User: The target is a polymer-forming cytoskeletal protein from Spirochaetota.

Target sequence: MQALLMGPRRKPRDKPLLHATELSASTKLQGDLRADGSLLLKGNYAGTLASSSHVTIDREAVMESCTLTSLSLSVFGRFSGTIHAEGFVEILGKASVSALIDAPRVEIADTAHFEGQIRMPGVGD

Starting nanobody, numbered sequentially along the chain: QVQLQESGGGLVQAGGSLRLSCAASGSVTSRHMMGWYRQAPGKQREFVAISLGGLTNYAGSVKGRFTISRDNAKNTVYLQMNSLEPEDTAVYYCNVIKRISVYWGQGTQVTVSA

Modelled complex:
């Protein structure tokens, strides 16, 4: 069940309770996936992954050789490959990320591990 | 609205070299990522190399042997493959990331014989 977001500027029920596509922890997928909404990834995935919204790579998820493009991204699990985010990337918890990241903002928690390269094109680019 | 055309694949003896090319049509610029992936029969498509502006990244299995380069005036990305091994046999795909879209080419076969 998706929790309702009840901010001061938002009407009650302006957002549906569930817009997100969720891939369960038992999921092993390969290929190209496109979603018009948010994605919550709990399983294993390899290939390309595109969302017009937010993607969450959950704690137990393993993304290998993955090309990901999204509006924003939160990584709690493992990721290797390439990331393009229009807004931001957060590498959180004990996430392990090995990637080339193209995003205007990138935040990396003290507990997380990052190896790779980051390009921030929003300012000066 | 991006079309990608790979070329340069073929049959080569182990230890040899090949240079792959991928021409992009449409509005691809130096601000878009372009890269190479490969897929051997029965295996997952795996990352090989990527270029974004002057930055590059490589899969560990190809570092030191493969070089990605890019000619932005021609909207073309290249993969110079040296010291080829039979394990490099695969269909090689180029891609480009434009905003939230990923575009793939049709692939070019590389076969490395012992």
């Amino acid at each position: 069940m998706q929790a309702l977001l009840m901010g001061p500027r938002r009407k009650p029920r302006d957002k549906p309770l569930l817009h997100a596509t969720e891939l369960s922890a038992s999921t092993k997928l390969q290929g190209d996936l496109r979603a018009d909404g948010s994605l919550l990834l709990k399983g294993n995935y390899a290939g390309t992954l595109a969302s017009s919204s937010h993607v969450t790579i959950d704690r137990e998820a393993v993304m290998e050789s993955c090309t990901l493009t999204s509006l924003s991204l939160s990584v709690f699990g493992r990721f290797s490959g390439t990331i393009h985010a229009e807004g931001f990337v957060e590498i959180l918890g004990k996430a392990s990320v090995s990637a080339l990241i193209d995003a205007p903002r990138v935040e990396i928690a003290d507990t997380a591990h990052f190896e790779g390269q980051i390009r921030m094109p929003g300012v000066g680019d | 609205q991006v079309q990608l055309q790979e070329s340069g694949g073929g049959l080569v003896q182990a230890g040899g070299s090949l240079r792959l090319s991928c021409a992009a049509s449409g509005s691809v610029t130096s601000r878009h990522m372009m890269g190479w992936y490969r897929q051997a029969p029965g295996k997952q498509r795996e990352f090989v190399a990527i270029s974004l502006g002057g930055l590059t990244n490589y899969a560990g299995s190809v570092k030191g042997r493969f070089t990605i380069s890019r000619d932005n005036a021609k909207n073309t990305v290249y993969l110079q493959m040296n010291s080829l091994e039979p394990e490099d046999t695969a269909v090689y795909y180029c891609n480009v990331i434009k905003r939230i879209s990923v575009y793939w080419g049709q692939g070019t076969q590389v076969t490395v014989s012992a």

Every structure and outcome here reflects a computed view of the interface, with nothing measured in a lab.

What does T56->D do to the nanobody?

Reply: The modelled interaction is essentially unchanged. In CDR2, T56 makes a backbone hydrogen bond to the target's Q117, whereas aspartate only grazes Q117 and the target's L100. Elsewhere, the binder's R99 gains a salt bridge to the target's E86, perhaps offsetting the loss. The starting design remains the running best.

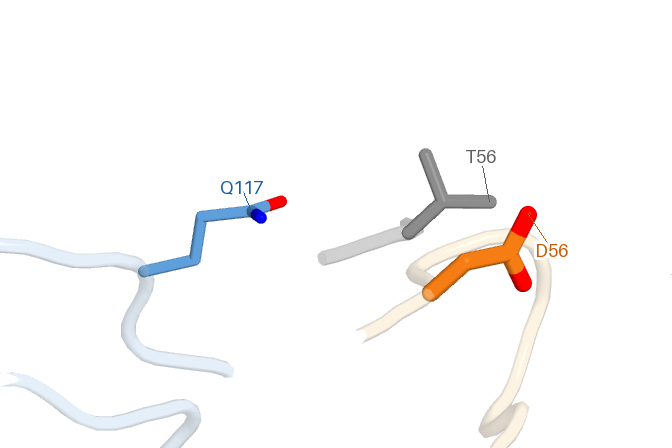
T56->D beside the target's Q117, with the old side chain gray, the new one orange and target residues blue. Throughout, dashed lines are the polar contacts of just the one model drawn; only those that persist from model to model count as bonds in the text.

User: What about L52->I + V102->E?

Reply: This variant is a far poorer predicted binder, with no reliable placement on the target. Originally, L52 in CDR2 rests against the target's D102 and R119, and V102 in CDR3 against its T48 and T67. Branching nearer the backbone at 52 or burying a charge at 102 could each spoil the fit.

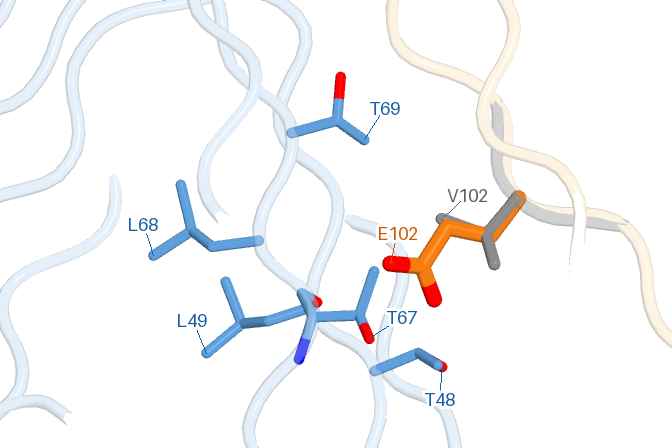
V102->E overlaid on the earlier design's pose, near the target's T48, T67 and T69.

User: And R31->I + L52->N?

Reply: The modelled interaction gets much weaker, and no convincing complex forms. Replacing R31 in CDR1 removes a positive charge near the target's R119, which might seem helpful, but asparagine gives up leucine's nonpolar packing on the target's D102 and R119. Both variants altering L52 fare badly, though neither isolates it.

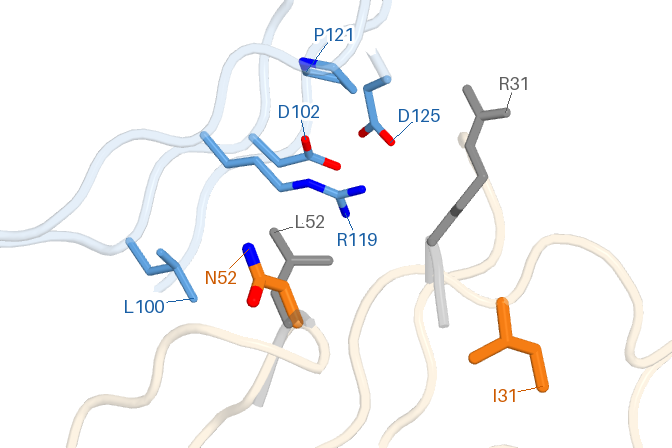
R31->I + L52->N overlaid on the earlier design's pose, near the target's L100, D102 and R119.

User: How does G53->D + I100->F fare?

Reply: It is a better predicted binder and becomes the running best. In CDR2, G53 has no lasting contact, while aspartate packs against the target's R119 and forms a salt bridge with it. In CDR3, I100 touches the target's S52 and S70, and the broader phenylalanine ring also covers S51, L71 and E86. Either replacement could account for the gain, and both carry forward.

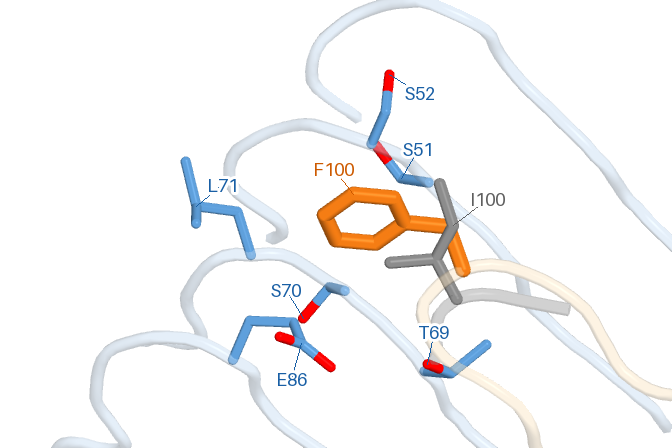
I100->F among the target's S51, S52, S70, L71 and E86.

User: What happens with M33->H + T56->K?

Reply: The modelled interaction gets weaker than in the running best. Histidine in CDR1 keeps methionine's contacts with the target's T82, L100 and D102, adding a hydrogen bond to D102. Lysine keeps the backbone bond to the target's Q117. The binder's L55 does slip off the target's L100, but the contacts don't clearly explain the decline.

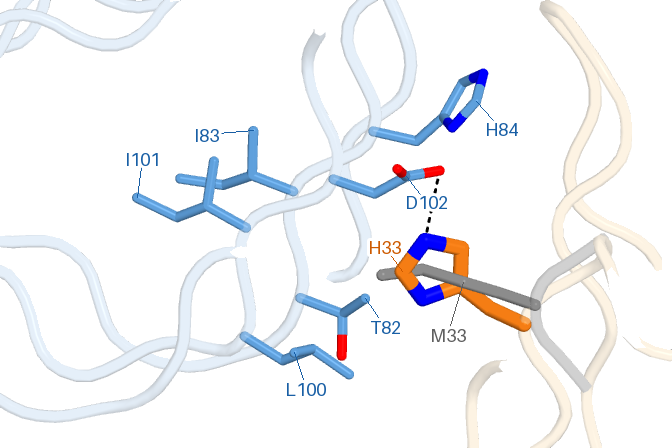
M33->H beside the target's T82, L100 and D102.

User: Does S101->N change anything?

Reply: Predicted binding stays about level. This CDR3 serine only brushes the target's T69, and asparagine reaches the target's R34 with a hydrogen bond. Such a bond may gain little over one to water, and the binder's L55 again leaves the target's L100. The running best keeps serine.

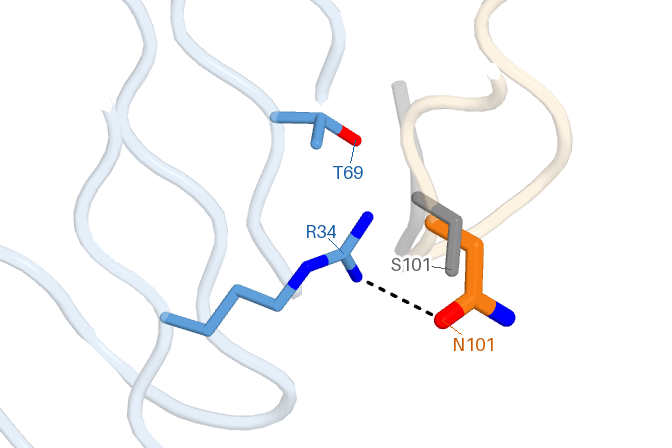
S101->N near the target's R34 and T69.

User: What about I97->A?

Reply: That makes a much poorer predicted binder. I97 in CDR3 lies across the target's T67, T69 and H84, while alanine scarcely reaches T67. As this is the only replacement, the position clearly matters, probably because isoleucine's nonpolar bulk fills the space over these strand residues.

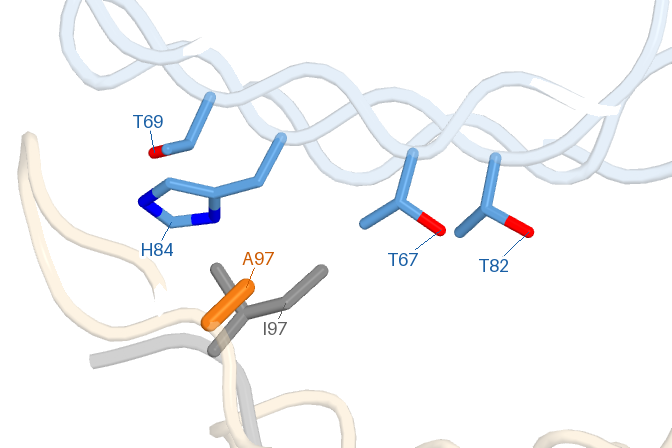
I97->A facing the target's T67, T69 and H84.

User: And M33->Q?

Reply: The modelled interaction gets far weaker, leaving no dependable pose. Methionine packs against the target's T82, L100 and D102. Glutamine is similar in length but ends in a polar amide, which suggests that this spot needs nonpolar character as well as reach.

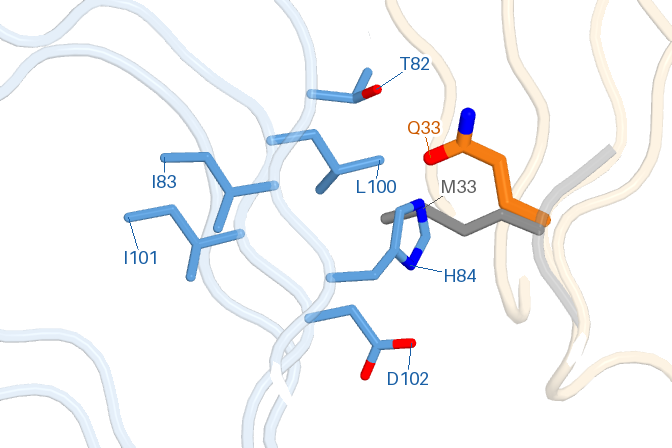
M33->Q near the target's T82, L100 and D102.

User: How about M33->K + T56->H?

Reply: This is a far poorer predicted binder, without a trustworthy pose. Lysine could in principle pair with the target's D102, but it also brings a charge to where methionine meets the target's T82 and L100. That fits the glutamine result, though histidine at 56, where threonine's backbone bonds to the target's Q117, may contribute.

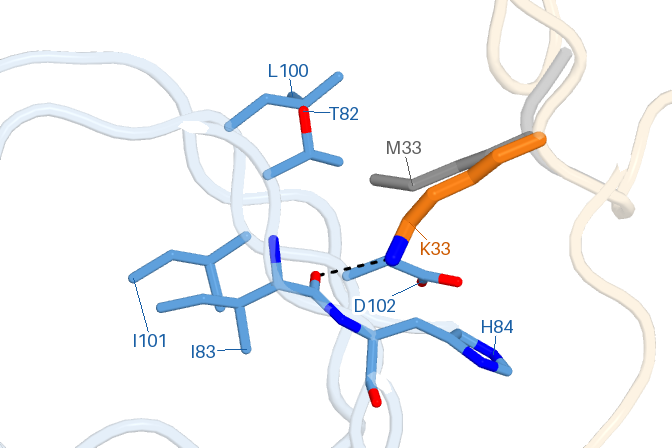
M33->K near the target's T82, L100 and D102.

User: What comes of T56->L + R99->Y?

Reply: The modelled interaction becomes much weaker. Leucine merely skims the target's Q117, losing the backbone hydrogen bond. In CDR3, R99 bonds through its backbone to the target's T69, whereas tyrosine holds no consistent contact. Since T56->D loses the same Q117 bond harmlessly, tyrosine is the likelier cause, though it isn't tested alone.

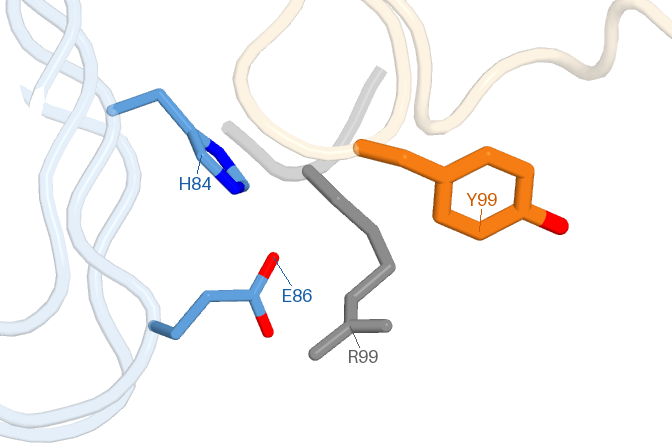
R99->Y near the target's H84 and E86.

User: And I97->V + F100->L?

Reply: The variant is a poorer predicted binder. Valine keeps the target's H84 but loses T67 and T69. Leucine keeps the target's S52, S70 and E86 but loses S51 and L71. A salt bridge from the binder's R45 to the target's D32 also goes. Both smaller side chains cover less surface, which plausibly outweighs the hydrogen bonds gained elsewhere.

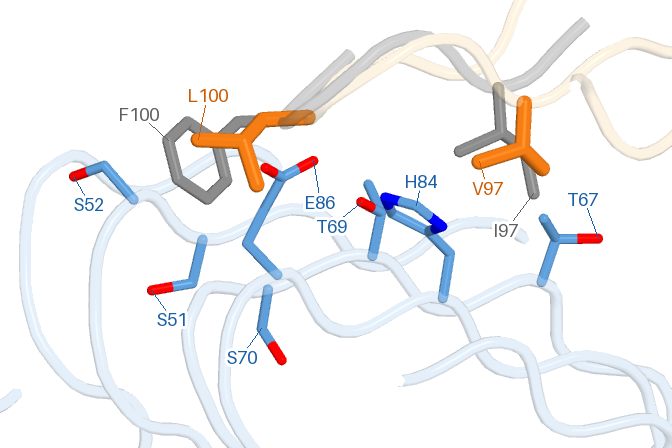
I97->V + F100->L with the target's S52, T67, T69, S70, H84 and E86.

User: What does T56->I + F100->D do?

Reply: It leaves the modelled interaction far weaker, with no credible docking. Aspartate removes the ring spanning the target's S51, S52, S70, L71 and E86, and puts a negative charge near E86. Lost packing and repulsion are reasonable suspects, but isoleucine at 56, by the target's Q117, may share responsibility.

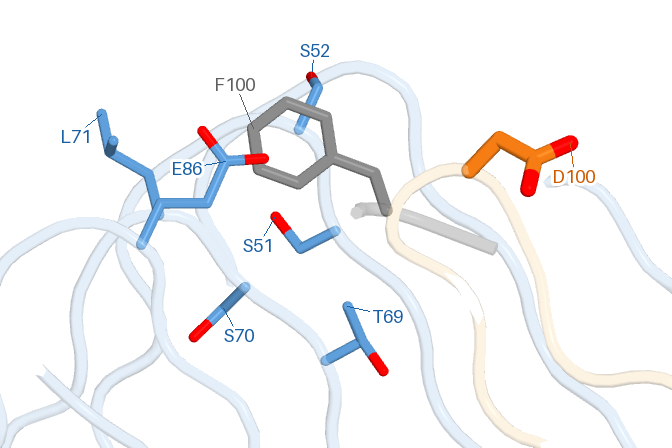
F100->D near the target's S52, S70, L71 and E86.

User: What about D53->S + R99->L?

Reply: The modelled interaction gets stronger, making this the running best. Serine gives up the salt bridge to the target's R119 but still packs there, makes a backbone hydrogen bond to it, and also bonds to the target's D102. A small hydroxyl may suit a spot between opposite charges better than an acid does. Leucine keeps the backbone bond to the target's T69.

The pose shifts too. The binder's R31 now forms a salt bridge with the target's D102 and touches P121, while the binder's M33 trades the target's L100 and D102 for T67. Both replacements carry forward.

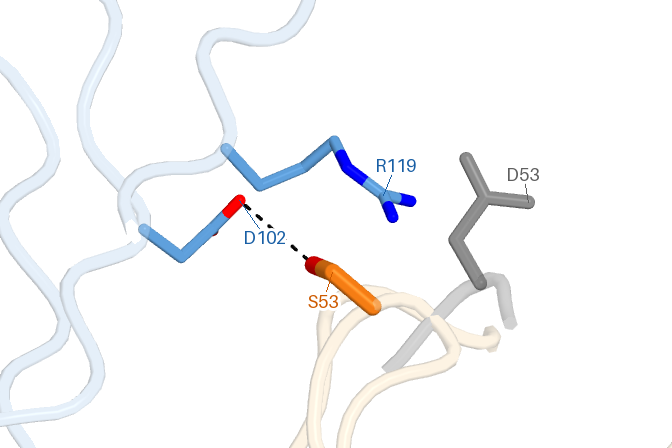
D53->S beside the target's D102 and R119.

User: How does L55->E + T56->W do?

Reply: It is a much poorer predicted binder, and its placement is uncertain. In the shifted pose, L55 in CDR2 lies against the target's L100, Q117 and R119, while T56 hardly touches the target. Glutamate might pair with R119 but sacrifices nonpolar packing, and the bulky tryptophan may crowd the loop.

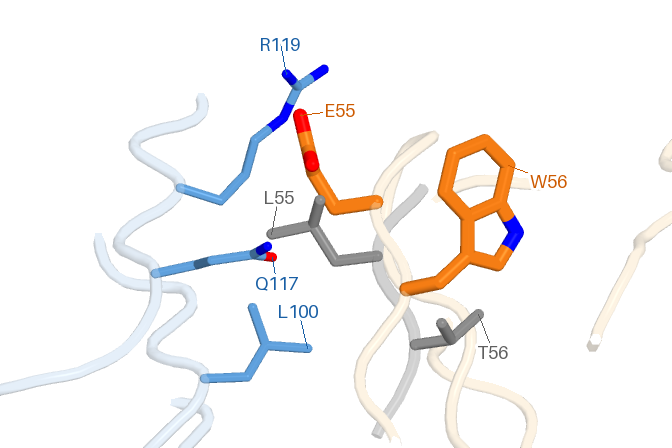
L55->E + T56->W near the target's L100, Q117 and R119.

User: And L55->R + L99->R?

Reply: The modelled interaction is far weaker, and no reliable pose emerges. Arginine at 55 replaces leucine's packing on the target's L100, Q117 and R119 with a charge that R119 could repel. Position 99, whose backbone bonds to the target's T69, has held arginine before, so suspicion leans toward 55.

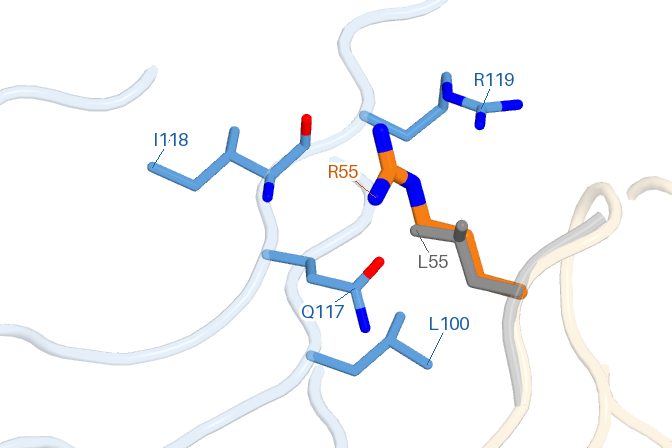
L55->R overlaid on the earlier design's pose, near the target's L100, Q117 and R119.

User: What happens with F100->N + V102->F?

Reply: The result is a poorer predicted binder. Phenylalanine at 102 extends valine's contact with the target's T48 to D32, L33, R34 and A50. However, asparagine retains only the target's S52 from the patch under F100, and the binder's L99 loses its backbone bond to the target's T69. The new ring apparently doesn't make up for the old one.

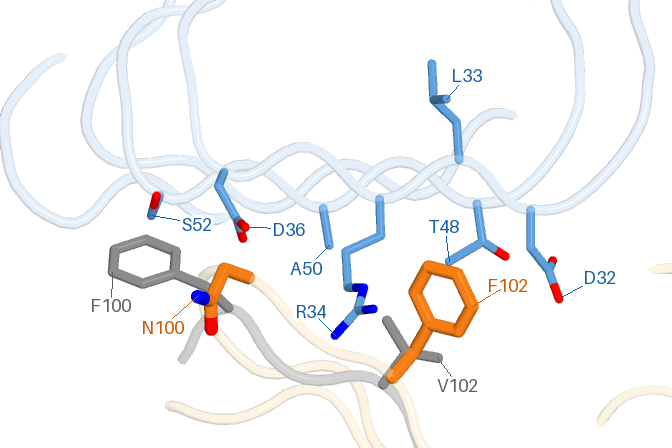
F100->N + V102->F with the target's D32, R34, T48, A50 and S52.

User: What about R31->N + I97->Y?

Reply: The modelled interaction gets much weaker, with no well-supported pose. Asparagine cannot replace R31's salt bridge to the target's D102, and is shorter for reaching P121. Tyrosine may be too large for the space I97 fills against the target's T48, T67 and T69. Either could be responsible.

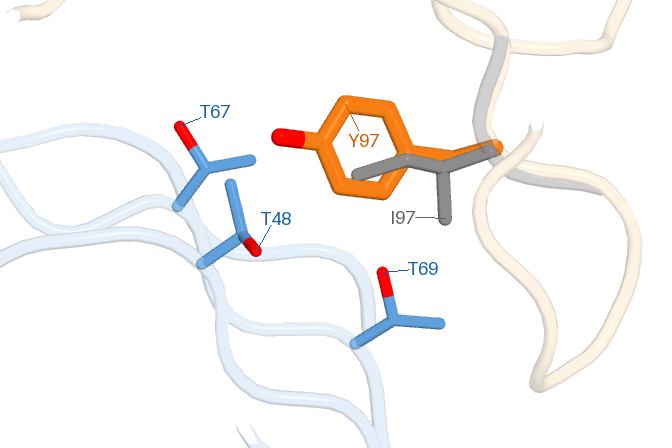
I97->Y near the target's T48, T67 and T69.

User: And L99->R alone?

Reply: This is a better predicted binder and becomes the running best. Arginine keeps leucine's backbone bond to the target's T69 and adds packing and a salt bridge with the target's E86, a likely source of the gain. In hindsight, this points to L55->R as the damaging half of its pair, and to D53->S as the helpful half of D53->S + R99->L.

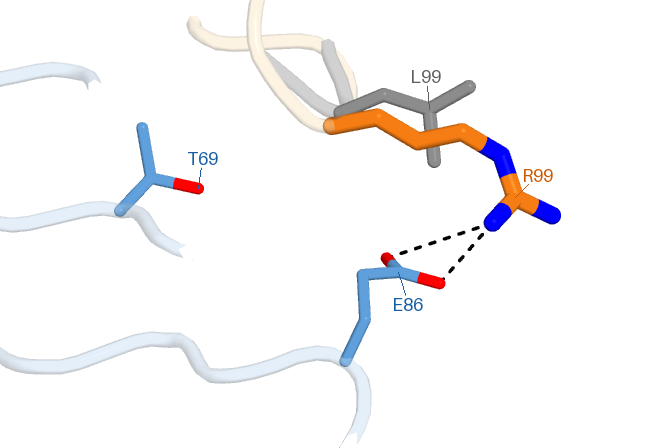
L99->R beside the target's T69 and E86.

User: Which design is best overall, and what does this target want?

Reply: The best is that last variant, a far better predicted binder than the start, with a confidently modelled interface. Its net replacements are just G53->S + I100->F.

Final sequence: QVQLQESGGGLVQAGGSLRLSCAASGSVTSRHMMGWYRQAPGKQREFVAISLSGLTNYAGSVKGRFTISRDNAKNTVYLQMNSLEPEDTAVYYCNVIKRFSVYWGQGTQVTVSA

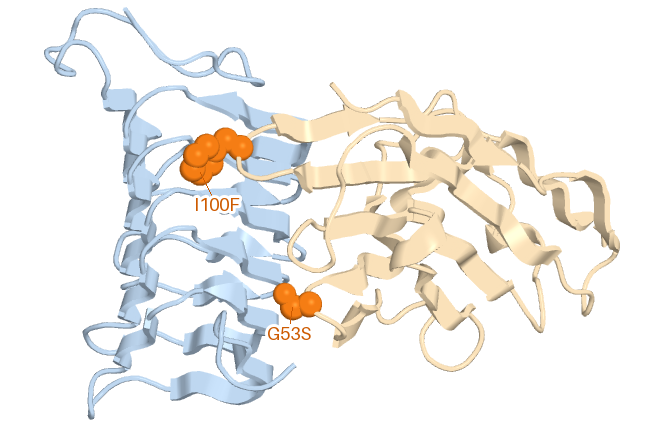
The whole final complex, with the target pale blue, the binder pale orange and side chains that differ from the start as orange spheres.

In CDR3, the predictions favor a medium-sized nonpolar residue, isoleucine, at 97 over the target's T69, and arginine at 99 to pair with the target's E86. They favor an aromatic ring at 100 across the target's S51, S52, S70 and L71, although that replacement is never tested alone.

In CDR1 and CDR2, they favor methionine at 33 against the target's T67, T82 and H84, and a small hydrogen-bonding serine at 53 between the target's D102 and R119. Leucines at 52 and 55 cover the target's L100, and the binder's R31 pairs with the target's D102. Binder positions 56 and 101 each tolerate a polar replacement without benefit.

The predictions argue against shrinking the binder's I97, making its M33 polar, or putting a positive charge at 55. Paired replacements also caution against small polar or acidic residues at 100. An added hydrogen bond alone does not ensure stronger predicted binding, so the designs that fare best keep their nonpolar packing and place polar groups where the target offers a partner.